Target, Activator of Hsp90 ATPase homologue 1/2-like C-terminal domain-containing protein from Alteromonadaceae: MQHNPNLMKFTVKKMALMPIPFLSQLRIISEVDFMYDFTIDGTLNARLHDVYNAFHDPNVLVRWFAPGNMMVSQFMSNFIEGGNYRLILQSPDGFQQTIVGCYQTINLDQSLCFTWRWEDTNDTTKVDIEFTCDNDTTTSIKLTQSGFNREEDMLHQQYGWIASLEKLSLVTRPQAMVA

Starting minibinder: GKEEYRRARMFFNQMIIPLERALALSGRPEEPDREEFRRILGNFGIDADEVLDKMVEYVLISSKGHDISEEDRARLRELRRRVVDRIYEKHFKR

All structures and binding outcomes here come from computational prediction, not measurement.

## Round 1

Problem: The binder's loop residue His66 has no steady target contact. Does H66F leave the target more firmly bound than the starting design does?

Solution: Yes, binding is predicted to be firmer, and this variant becomes the reference for further mutations. Phe66 nestles against target Met70, Met71, Gln90, Ser91 and Pro92, probably burying nonpolar surface. Binder Arg73 gains contact with target Asp93, while Ser62 and Ser63 loosen from target Pro92 and Asn69, respectively.

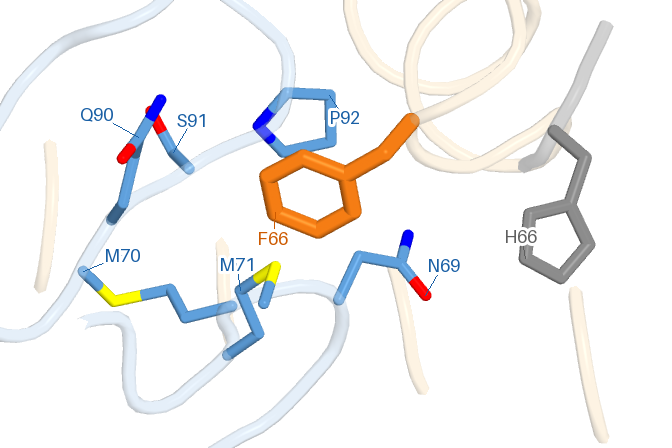
H66F, with the old side chain gray, the new orange, and target residues including Met70, Met71 and Pro92 blue. In every panel, a dashed line is a polar contact in that particular model; the description keeps to bonds found in a majority of the models.

## Round 2

Problem: Binder Ala24 (helix 1) and Asn43 (helix 2) lack steady contacts, while Ser63 (helix 3) grazes target Asn69. How does A24R+N43Q+S63N affect binding?

Solution: Very unfavourably, by prediction. No reliable complex emerges, and no single mutation can be blamed.

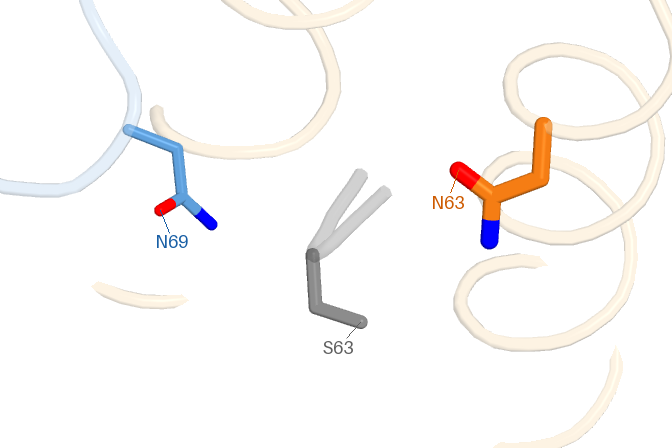
S63N beside target Asn69.

## Round 3

Problem: Binder Arg73 (helix 4) hydrogen-bonds to the target's Pro92 backbone and touches its Asp93. Does the R73Y variant hold on as well?

Solution: No, its predicted hold is far weaker and its placement uncertain. A rigid tyrosine probably cannot reproduce arginine's flexible reach or its attraction to aspartate.

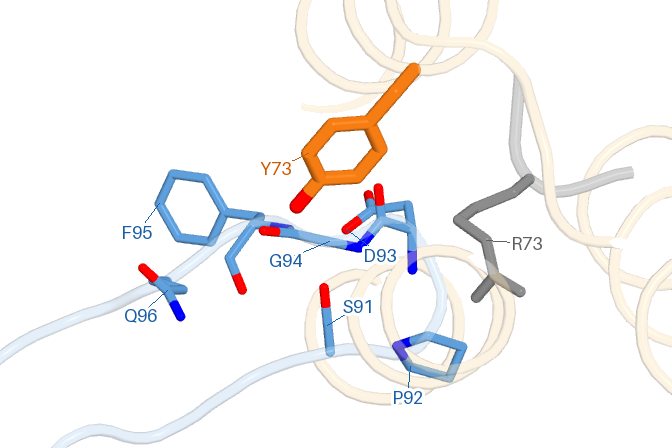
R73Y near target Pro92, Asp93 and Phe95.

## Round 4

Problem: Binder Arg21 (helix 1) forms a salt bridge with target Glu166. In helix 3, Ser62 brushes target Asn69 and Pro92, and Ser63 only Asn69. Does R21P+S62A+S63R bind more firmly?

Solution: No, much less firmly in the model, with no dependable arrangement. Proline removes the charge and may distort the helix, though the serine mutations could contribute.

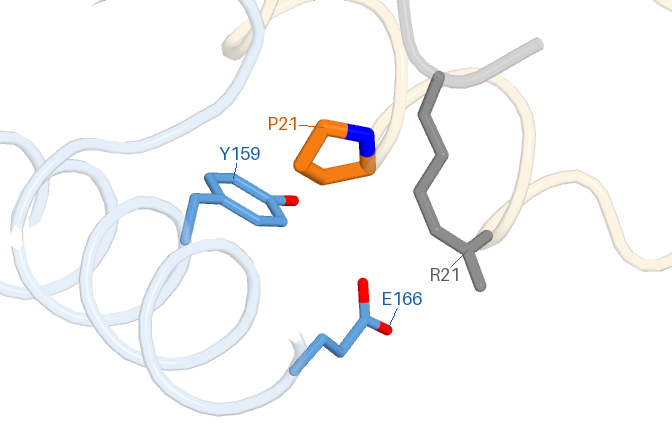
R21P with target Tyr159 and Glu166.

## Round 5

Problem: Binder Gly42 (helix 2) makes no lasting target contact. What is the effect of G42A?

Solution: Neutral: predicted binding is about the same, and the reference stays. Alanine finds no partner either, and binder Asn13 loses its hydrogen bond to target Gln97 at little apparent cost.

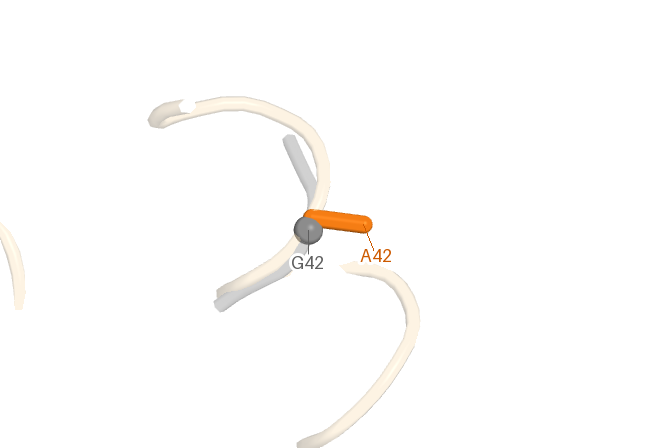
G42A, with no target residue nearby.

## Round 6

Problem: Binder Pro18 (helix 1) has no steady target partner. Does P18M preserve the hold?

Solution: No, the computed hold is far poorer, with no trustworthy pose. Contacts do not explain this.

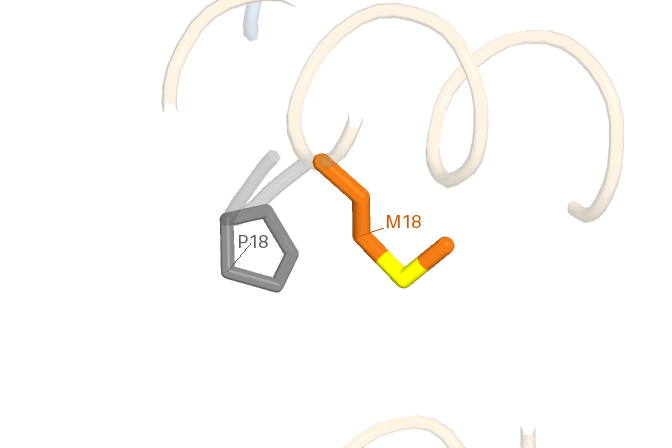
P18M, with no target residue in range.

## Round 7

Problem: Binder Gln14 (helix 1) rests on target His156, Ala24 lacks a partner, and Ser63 skims target Asn69. Does Q14L+A24R+S63N bind more firmly than the reference?

Solution: Yes, predicted binding is firmer, and all three mutations carry forward. Leu14 lies against target Leu155, His156 and Tyr159, Arg24 forms a salt bridge with target Glu166, and Asn63 still skims Asn69. Hydrogen bonds to target Gln97 and Ser91 disappear. Nonpolar packing and charge pairing plausibly outweigh that loss, but neither is tested separately.

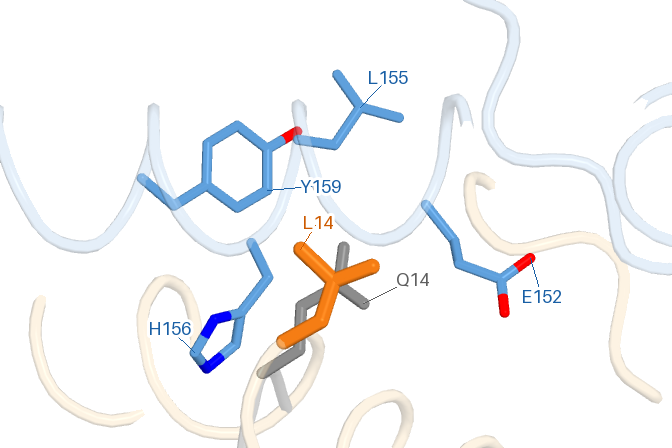
Q14L among target Leu155, His156 and Tyr159.

## Round 8

Problem: Binder Tyr5 (helix 1), Glu30 (a loop) and Gly42 all lack steady target contacts. What does Y5R+E30D+G42A do to binding?

Solution: Little, by prediction, so the reference stands. The replacements also stay off the interface, although binder Arg9 loses its salt bridge to target Asp120.

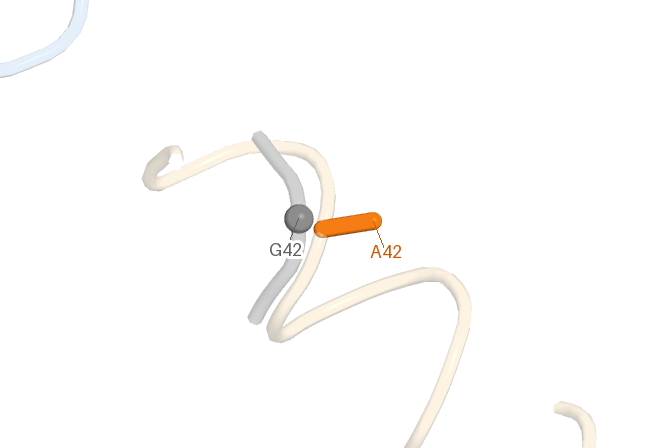
G42A, without target neighbours.

## Round 9

Problem: Binder Asn43 does not consistently touch the target. Does N43Q alone hold on as well?

Solution: No, it is predicted to hold far less well and cannot be placed confidently. Contacts offer no reason why one extra methylene should cost so much.

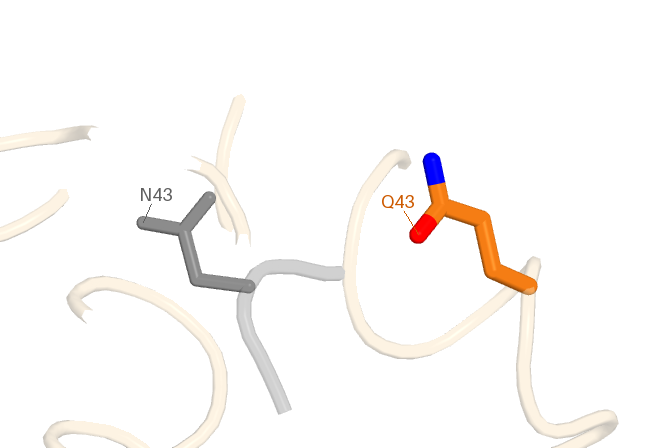
N43Q, with no target residue close by.

## Round 10

Problem: Binder Pro18 now touches target Tyr159, while Asn43 remains unengaged. Does P18M+N43Q tighten binding?

Solution: No, modelled binding is much weaker, with no reliable complex. N43Q alone harms this reference, so methionine need not be responsible.

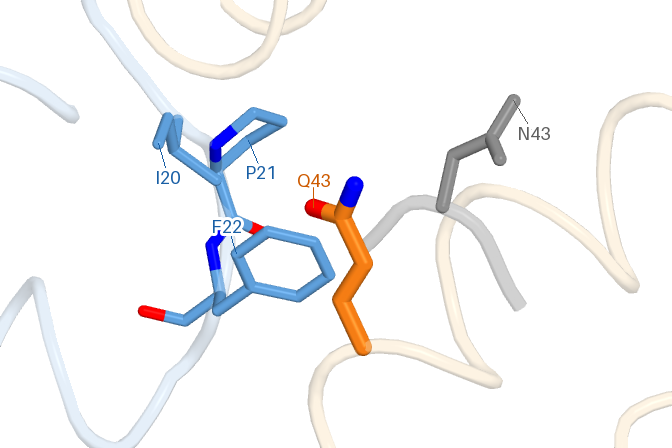
N43Q with target Ile20, Pro21 and Phe22.

## Round 11

Problem: Binder Ile17 (helix 1) sits against target Pro67 and Tyr159, while Arg73 and Leu76 (helix 4) engage target Pro92 and Asp93. How does I17N+R73L+L76Y affect binding?

Solution: Predicted binding suffers greatly, and the pose is uncertain. Lost nonpolar packing at binder position 17, a lost hydrogen bond at 73 and crowding at 76 are all possible causes.

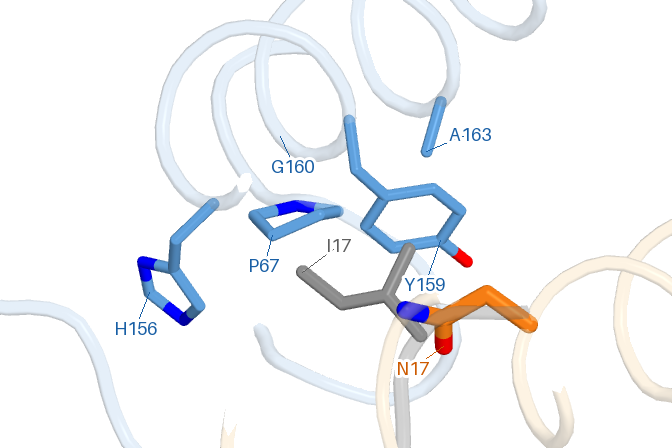
I17N near target Pro67, Tyr159 and Gly160.

## Round 12

Problem: Binder Pro18 meets target Tyr159, and Arg77 (helix 4) leans on target Asp93. Does P18M+R77A hold on as well as before?

Solution: Yes, even better by prediction, making it the reference. Met18 keeps the Tyr159 contact, which binder Phe44 loses, and Ala77 scarcely reaches Asp93. Both new residues favour helices, which may help, but P18M's harm in round 6 suggests that any benefit depends on the surrounding sequence.

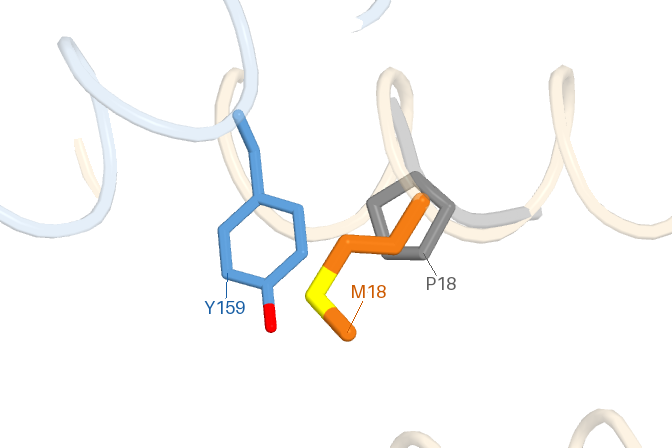
P18M beside target Tyr159.

## Round 13

Problem: Binder Asn43 still lacks a steady partner. Does N43Q make this reference bind more firmly?

Solution: No, about as firmly in the model, and it is not kept. Gln43 makes no lasting contact. This variant differs from round 10's only by R77A, so Ala77 appears to make the combination tolerable, for reasons the contacts do not reveal.

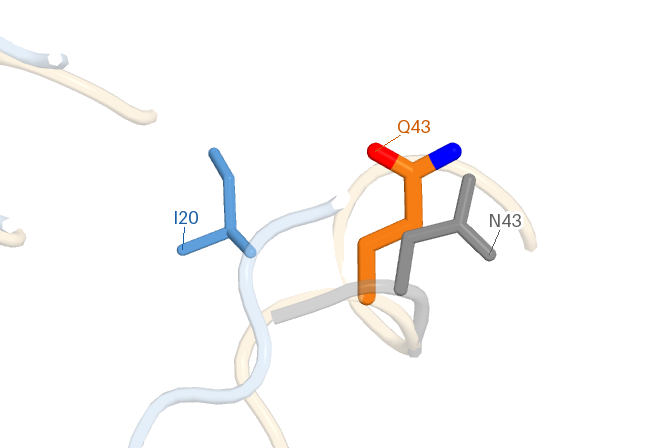
N43Q near target Ile20.

## Round 14

Problem: Binder Glu20 (helix 1) hydrogen-bonds to target Asn69, including its backbone. The binder's loop residue Gly65 grazes target Pro92, and Leu76 touches target Pro92 and Asp93. What is the effect of E20T+G65M+L76K?

Solution: Strongly unfavourable in prediction, with no credible pose. Threonine may be too short to reach Asn69, methionine may strain the loop, and lysine may suit proline packing poorly. Their effects cannot be separated.

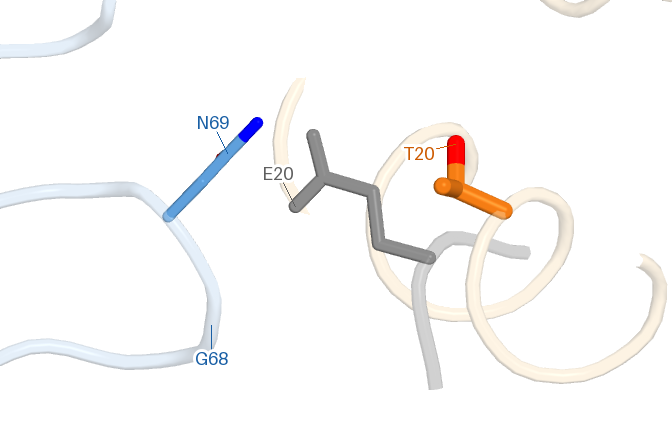
E20T with target Gly68 and Asn69.

## Round 15

Problem: In binder helix 1, Phe11 lightly touches target Glu152, while Leu19, like Asn43, has no steady contact. Does F11L+L19M+N43Q maintain the hold?

Solution: No, the expected hold is far weaker and the placement unreliable. This reference tolerates N43Q alone, implicating the added mutations, perhaps through the binder's internal packing.

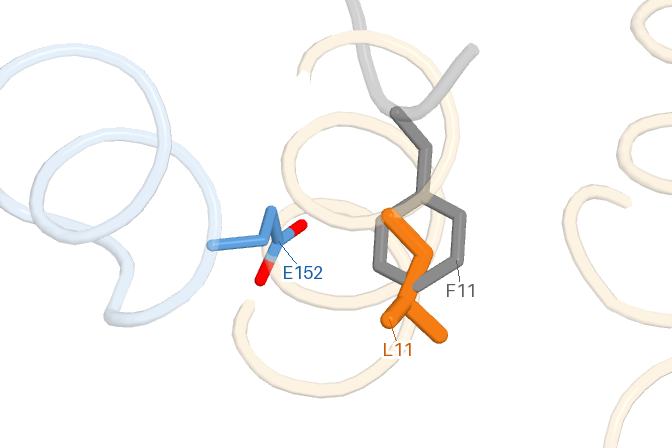
F11L beside target Glu152.

## Round 16

Problem: Neither Asn43 nor Lys54 (helix 3) of the binder steadily touches the target. Does N43Q+K54M bind more firmly?

Solution: No, far less firmly by prediction. Neither replacement engages the target, but the binder shifts: its Arg6 leaves target Thr121, its Arg9 loses the bridge to target Asp120, and its Glu20 loses the bond to target Asn69's backbone. Comparison with round 13 implicates K54M, at least alongside N43Q, presumably acting indirectly.

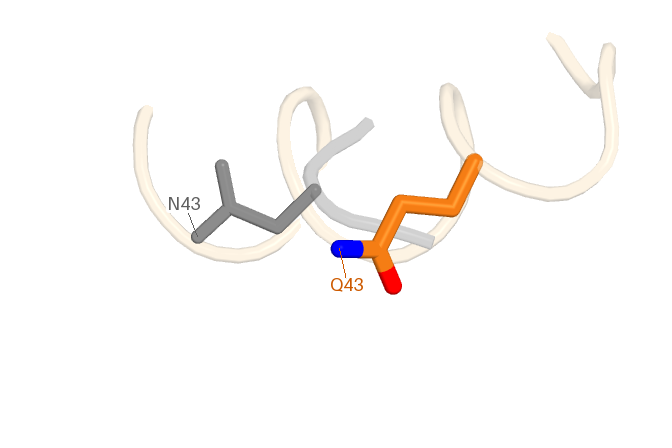
N43Q, with no target residue in view.

## What the target wants

The best design comes from round 12. It carries Q14L+P18M+A24R+S63N+H66F+R77A and is predicted to bind far better than the start.

Final sequence: GKEEYRRARMFFNLMIIMLERALRLSGRPEEPDREEFRRILGNFGIDADEVLDKMVEYVLISNKGFDISEEDRARLAELRRRVVDRIYEKHFKR

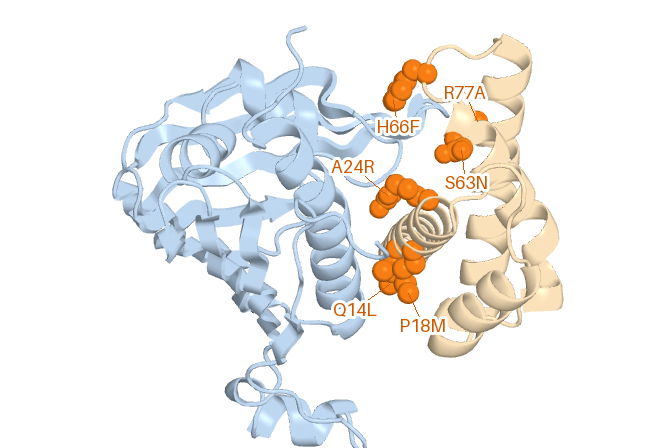
The final complex, with the target pale blue, the binder pale orange and mutated side chains as orange spheres.

The predictions favour nonpolar side chains along binder helix 1, where Met10, Leu14, Ile17 and Met18 cover the target surface around Trp118, His156, Tyr159 and Pro67. They also favour a nonpolar aromatic ring at binder position 66, against target Met70, Met71 and Pro92, the clearest gain from a single mutation.

Polar partners surround these patches in the model. Binder Arg21 and Arg24 pair with target Glu166, Arg7 with target Glu152, and Arg9 with target Asp120. Binder Glu20 and Ser62 hydrogen-bond to target Asn69, while binder Tyr58, Arg73, Leu76 and Arg80 gather around target Asp93.

The predictions argue against tyrosine at binder position 73, and against combinations that put proline at 21, make 17 polar, shorten 20 or replace Leu76, although those changes are never isolated. Even binder positions without steady contacts, such as 43 and 54, can matter greatly, so each mutation needs judging in the sequence that will carry it.